Scientist: How does a nanobody grip helices where nonpolar side chains lie among amides, hydroxyls and an acid? That is the problem at this site on an HMA domain-containing protein from Bacteroidota.

The target sequence is: MKILKFKTNIMCGSCVANVTPILNQMDVIESWTVDTLSPSKTLIVKAYDSIYSDDLITALKSVGYAADPIG

The starting nanobody is: QVQLQESGGGLVQAGGSLRLSCAASGTILSSNYSGWYRQAPGKERELVAGINGNGELYYADSVKGRFTISRDNAKNTVYLQMNSLKPEDTAVYYCAVFEFDSETKRPLGFYWGQGTQVTVSS

In silico complex, binder last:
Amino acid sequence: MKILKFKTNIMCGSCVANVTPILNQMDVIESWTVDTLSPSKTLIVKAYDSIYSDDLITALKSVGYAADPIG
Amino acid sequence: QVQLQESGGGLVQAGGSLRLSCAASGTILSSNYSGWYRQAPGKERELVAGINGNGELYYADSVKGRFTISRDNAKNTVYLQMNSLKPEDTAVYYCAVFEFDSETKRPLGFYWGQGTQVTVSS
């Protein structure tokens, strides 16, 4: 298992609702959260080591949101 | 290769009902996420209702209790039953499919229909 973190532009609960169905179907993700109250709108993902960070970027971009890995 | 054919939009009076249909080809709806999004003039496209490959259902708060999404896997078709329509439901409704690779299960992205207009008059 590994932890991935992304800076995002997911601003609110309805914005989280737009990404939720996609993230919940990704079987490699054990859990995820978005802190919409923080300045960076941080997405935190706990997943199997086989996950690609690009897949999260692809999923969010597809619903109109940006995600930048936090190094 | 993925094609989505929407139908069922139109003009309806407030309190009325419509049923939208989206027939898909080139992808299997039961293995992917599919749903309905809407866009009113000057607003961003928003999720209305979705059903993922696990059969989990998702609804915007503004439509809960009034709209029902369903999927007919044999017909590879997704439906949106819209009841108790309000003028604020007026928008172009888009069928969408988010495809996952059948082998790797990695996300590939959205495919969108052309949209169907729903107009609810007071």

Colleague: It has to cover nonpolar surface while leaving buried polar groups with partners. Every structure and effect here is computed, not measured. Substitutions are always in the binder, and numbering is sequential along each chain, not an antibody scheme.

Scientist: Take G53V+G109K. In CDR2, G53's backbone hydrogen-bonds to target Q25, while G109 in CDR3 only grazes target S62.

Colleague: This variant underperforms the starting design in silico. V53 rests against target Q25, but the backbone bonds to it from binder positions 53 and 31 disappear, and K109 finds no steady partner. Valine may crowd this close approach.

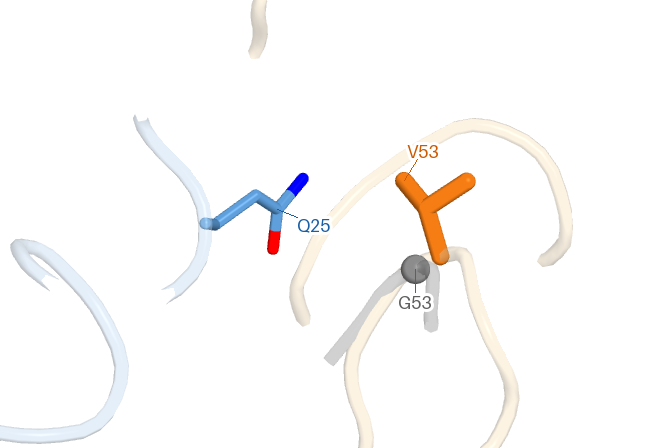
G53V beside target Q25, with the old side chain gray, the new one orange and target residues blue. Here and below, any dashes link polar atoms that lie close in one sampled model; the description keeps to bonds found in a majority of the models.

Scientist: What about N32S+G53S+F98L? N32 in CDR1 brushes target Q25, G53 bonds to it, and F98 in CDR3 covers target I22, A59 and S62.

Colleague: It comes out about level, so the start remains the current lead. S53 keeps the backbone bond and adds another to target Q25, while L98 reaches only target I22. Gains and losses may cancel.

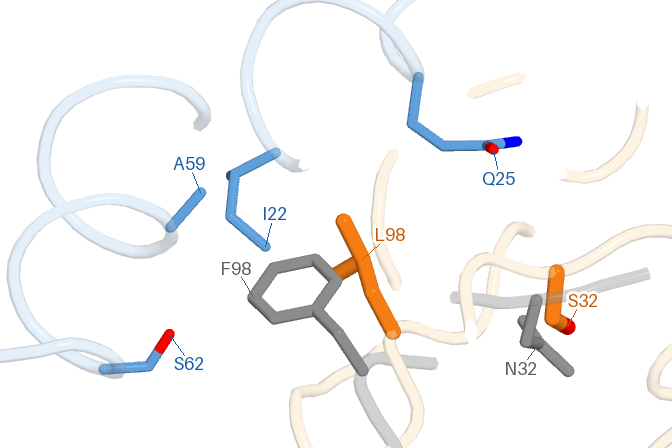
F98L and N32S with target I22, Q25, A59 and S62.

Scientist: And F98E+R106N? F98 covers that same patch, and R106 in CDR3 lies against target Y52 and forms a salt bridge with target D55.

Colleague: The pair underperforms badly in silico, with no reliable binding pose. Putting a charge on nonpolar surface and removing a salt bridge could each be responsible.

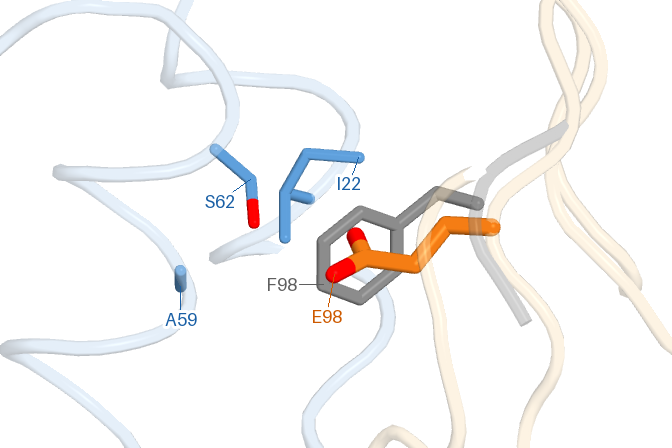
F98E laid onto the earlier design's pose, with target I22, A59 and S62.

Scientist: How does N32Y+F98L fare, replacing a light touch on target Q25 and the ring over target I22, A59 and S62?

Colleague: It underperforms in silico. Y32 makes no lasting contact, and L98 again reaches only target I22. Leucine's smaller footprint may go uncompensated here, or tyrosine may disturb CDR1.

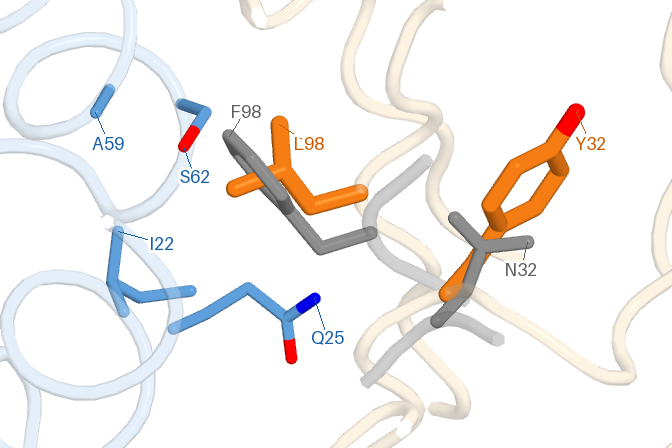
F98L and N32Y with target I22, Q25, A59 and S62.

Scientist: Consider Y33R+P107S. Y33 in CDR1 sits on target P21 and I22, and P107 in CDR3 on target M26 and D55.

Colleague: In silico it underperforms by a wide margin, and the model cannot place it confidently. Both substitutions make nonpolar contacts more polar, and losing proline may also loosen the loop.

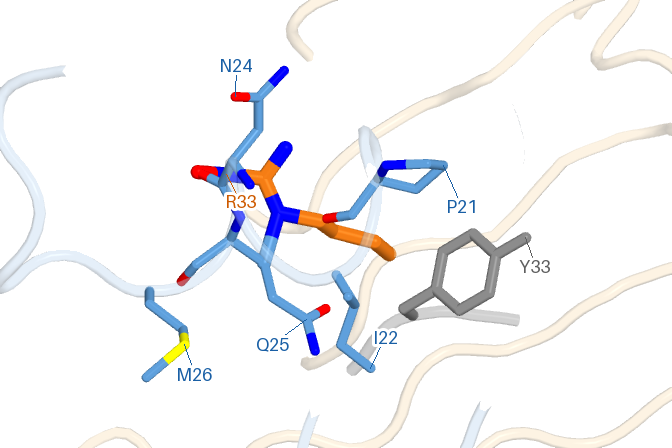
Y33R with target P21, I22, N24, Q25 and M26.

Scientist: What of Y33H+G53T+Y58F? Y33 covers target P21 and I22, and G53 bonds to target Q25. In CDR2, Y58 lies on target T20 and P21 and hydrogen-bonds to target N24.

Colleague: This one heavily underperforms in silico and has no dependable pose. Histidine may be too polar, or branched threonine too bulky, but the three effects cannot be separated.

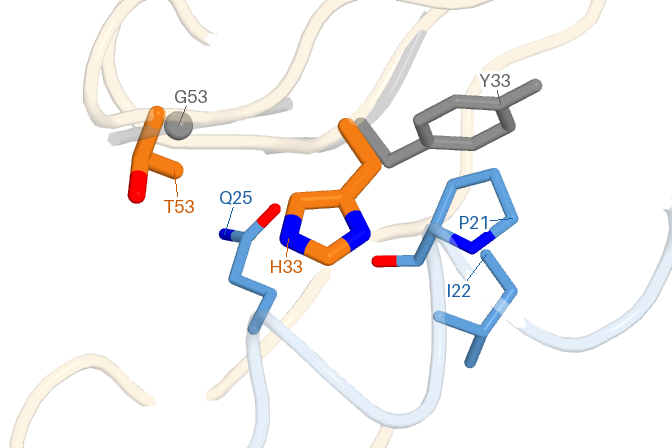
Y33H and G53T laid onto the earlier design's pose, with target P21, I22 and Q25.

Scientist: Then Y33F+Y58F, removing the hydroxyls from the ring on target P21 and I22 and the ring bonded to target N24?

Colleague: It outperforms the start in silico and becomes the current lead. Both rings keep their packing. F58 cannot bond to target N24, but binder Y37, N52 and N54 gain hydrogen bonds to the backbone of target N18, P21 and N24, respectively. Shedding hydroxyls perhaps lets the surfaces settle closer.

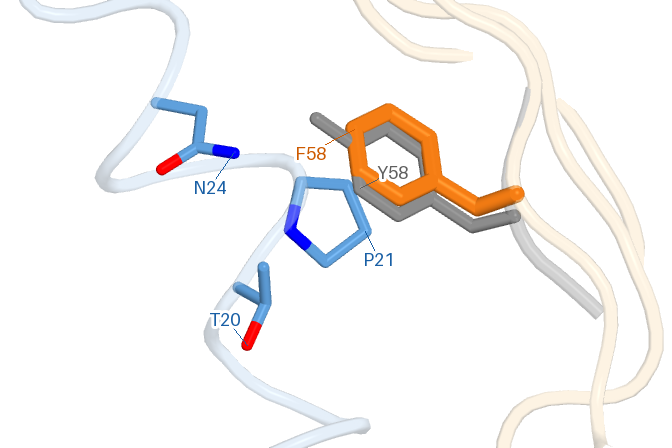
Y58F with target T20, P21 and N24.

Scientist: Now N52Y+E56L, in CDR2. N52 bonds to the backbone of target P21 and leans on target Q25, while E56 skims target N24.

Colleague: Against the current lead it underperforms severely in silico, with no trustworthy pose. A large ring probably fits poorly where a small amide reaches the target's backbone, though leucine may contribute.

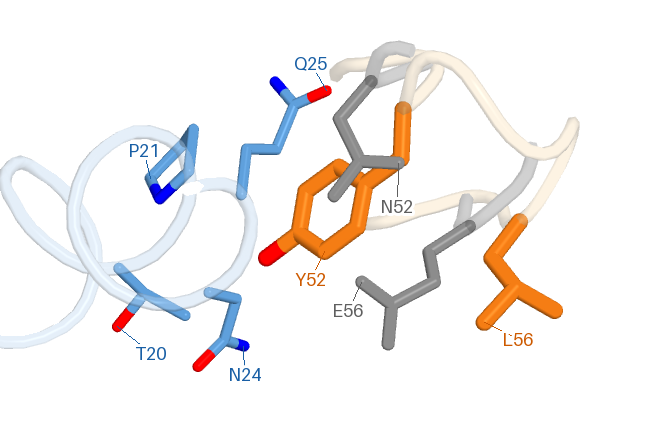
N52Y and E56L with target T20, P21, N24 and Q25.

Scientist: What happens with S31I+F33Y? S31's backbone bonds to target Q25, and F33 covers target P21 and I22.

Colleague: The variant underperforms markedly in silico. I31 loses that bond, Y33 retains only target P21, and binder Y37 lets go of target N18. Either substitution could shift how CDR1 sits.

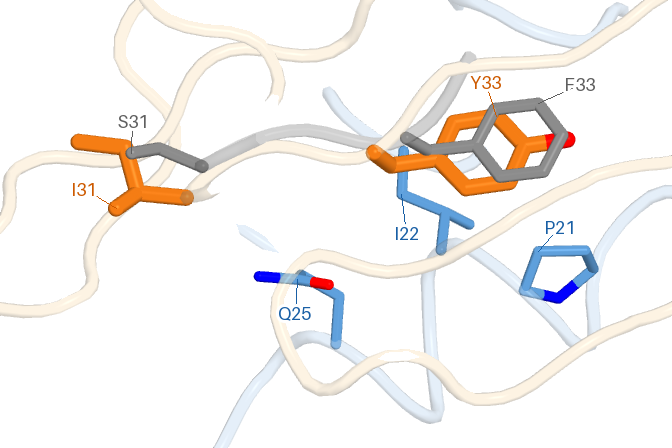
F33Y and S31I with target P21, I22 and Q25.

Scientist: And N32L+F98V+R106Y? N32 grazes target Q25, F98 now contacts target I22 and A59, and R106 holds target Y52 and D55.

Colleague: It underperforms drastically in silico, leaving the pose uncertain. Tyrosine cannot supply the salt bridge, and valine may be too short to fill the ring's space.

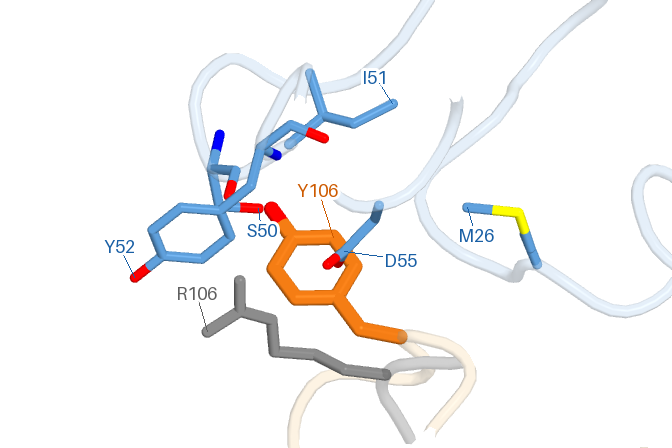
R106Y laid onto the earlier design's pose, with target M26, S50, I51, Y52 and D55.

Scientist: How about S31R+N54T? S31 bonds to target Q25, and N54 touches that residue while bonding to the backbone of target N24.

Colleague: It roughly ties with the current lead, which stays. R31 keeps the backbone bond, so size alone seems no obstacle there. T54 loses its bond, but binder E56 gains one to target N24, possibly compensating.

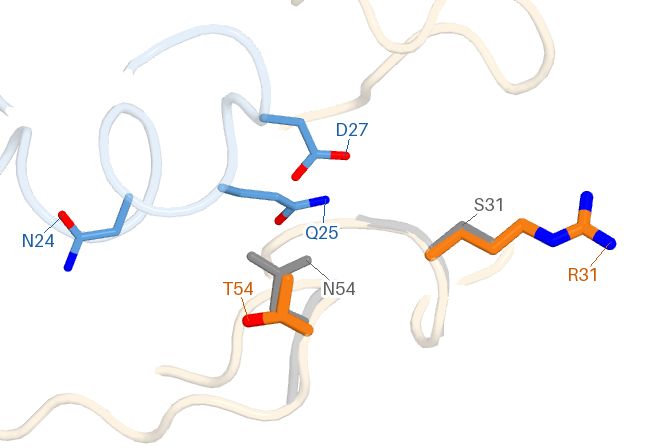
N54T and S31R with target N24, Q25 and D27.

Scientist: Take N32S+F98K, changing the residue that brushes target Q25 and the ring on target I22 and A59.

Colleague: In silico it greatly underperforms, and no convincing pose emerges. N32S was tolerated in an earlier combination, so suspicion falls on lysine's charge against a nonpolar patch.

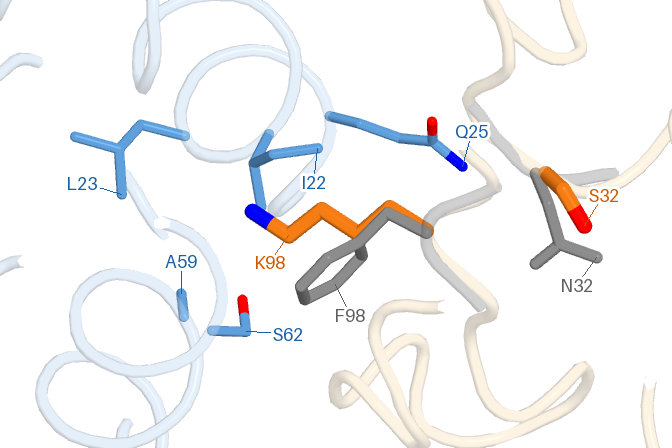
F98K and N32S laid onto the earlier design's pose, with target I22, L23, Q25, A59 and S62.

Scientist: What about F58Y+F110S? F58 rests on target T20 and P21, and F110 in CDR3 on target I22, S62 and V63.

Colleague: This pair outperforms the current lead in silico and replaces it. Y58 regains its bond to target N24, S110 bonds to the backbone of target S62, and binder F98 reaches target V63. These gains apparently outweigh the lost backbone bonds from binder N52 and N54, though neither substitution can take sole credit.

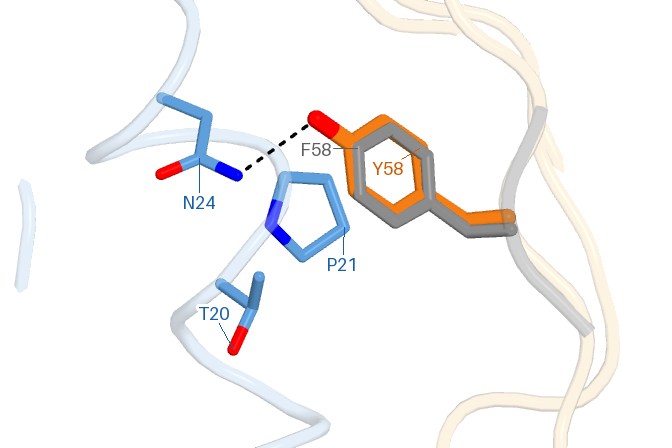
F58Y with target T20, P21 and N24.

Scientist: Next, L29D+S31T+F98I. L29 has no steady contact, S31 bonds to target Q25, and F98 now covers target I22 and V63.

Colleague: It outperforms in silico, and all three substitutions carry forward. D29 stays off the target, T31 keeps the backbone bond, and I98 contacts target I22, S62 and V63. Binder F33 regains target I22, and binder N52 its bond to target P21. Isoleucine may fit better beside the smaller S110, but its effect is not isolated.

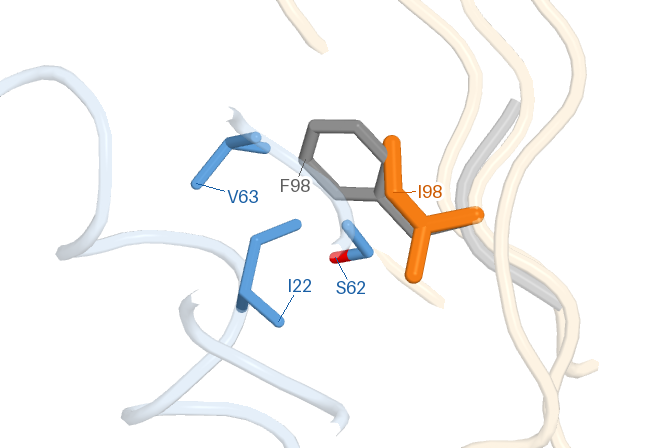
F98I with target I22, S62 and V63.

Scientist: And Y58K+F100Y? Y58 touches target P21 and bonds to target N24, while F100 in CDR3 lies across target I22, Q25 and M26.

Colleague: The result underperforms sharply in silico, with no credible pose. Lysine gives up ring packing, and tyrosine may bury a hydroxyl without a partner.

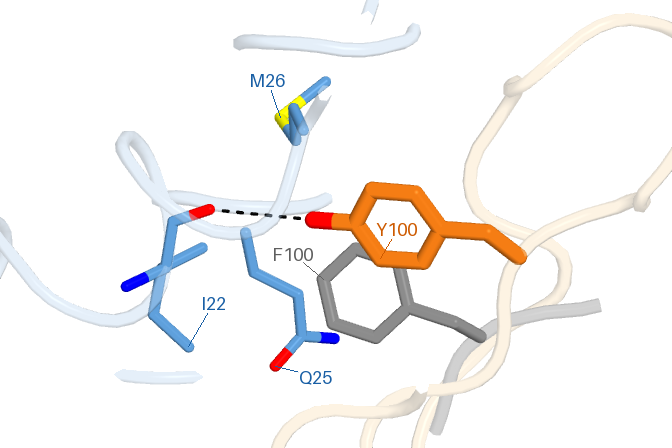
F100Y with target I22, Q25 and M26.

Scientist: How does F33Y+L108V+S110F do? F33 covers target P21 and I22, L108 grazes target T58, and S110 bonds to target S62.

Colleague: It substantially underperforms in silico. Y33 keeps its packing, V108 has no steady contact, and F110 trades the hydrogen bond for packing on target T58, A59 and S62. Binder Y37, N52 and N54 each lose packing, suggesting the added bulk unsettles the fit.

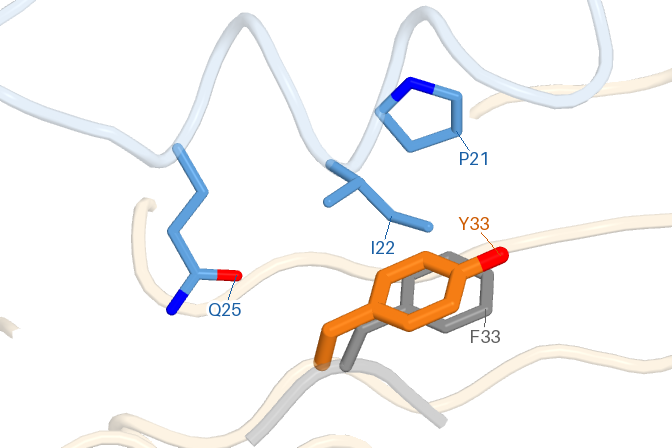
F33Y with target P21, I22 and Q25.

Scientist: What of T31I+F33Y+G53S? T31 and G53 both bond through their backbones to target Q25, and F33 sits on target P21 and I22.

Colleague: This variant underperforms strongly in silico. Y33 still packs, but I31 and S53 make no steady contact, and binder Y37 loses its bond to target N18. Serine at 53 was tolerated earlier, so isoleucine or the restored hydroxyl seems likelier to blame.

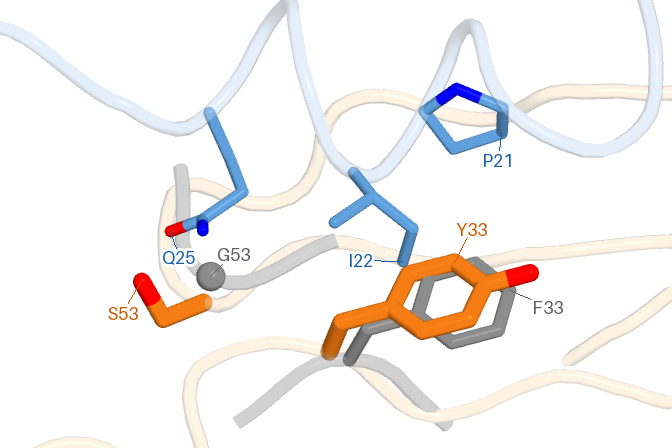
F33Y and G53S with target P21, I22 and Q25.

Scientist: Which design is best overall?

Colleague: The one carrying L29D+S31T+Y33F+F98I+F110S, with Y58 restored. It far outperforms the start in silico, and its predicted interface is confident.

Its sequence is: QVQLQESGGGLVQAGGSLRLSCAASGTIDSTNFSGWYRQAPGKERELVAGINGNGELYYADSVKGRFTISRDNAKNTVYLQMNSLKPEDTAVYYCAVIEFDSETKRPLGSYWGQGTQVTVSS

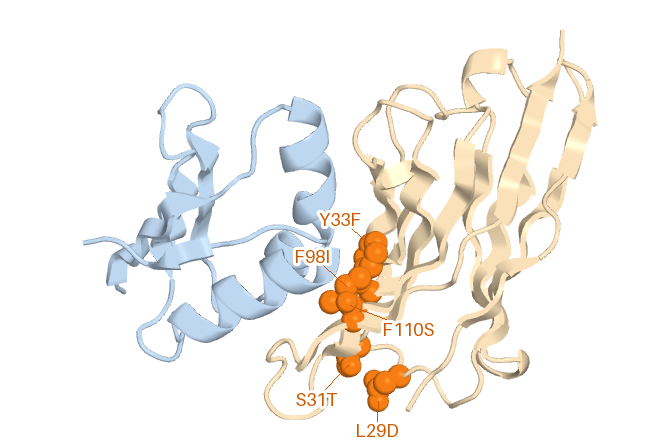
The whole final complex, with the target pale blue, the binder pale orange and side chains that differ from the start as orange spheres.

Scientist: So what does this target want from a binder?

Colleague: The predictions favor nonpolar cover for target P21, I22, M26 and V63, supplied by binder F33, I98, F100 and P107. Around that core they favor polar partners: binder R106 for target D55, a small amide at binder 52 for the backbone of target P21, and serine at binder 110 for the backbone of target S62. Binder 58 suits an aromatic ring, with tyrosine also reaching target N24. Binder T31 and G53 hold target Q25 through their backbones, while framework Y37, R45, L47 and W112 secure target N18, S62 and V63.

The predictions disfavor charge at binder 33, 58 or 98, replacing R106, isoleucine at 31, branched residues at 53, a ring at 52, and added hydroxyls at 33 or 100. Every variant changes several residues, so each of these preferences is an inference.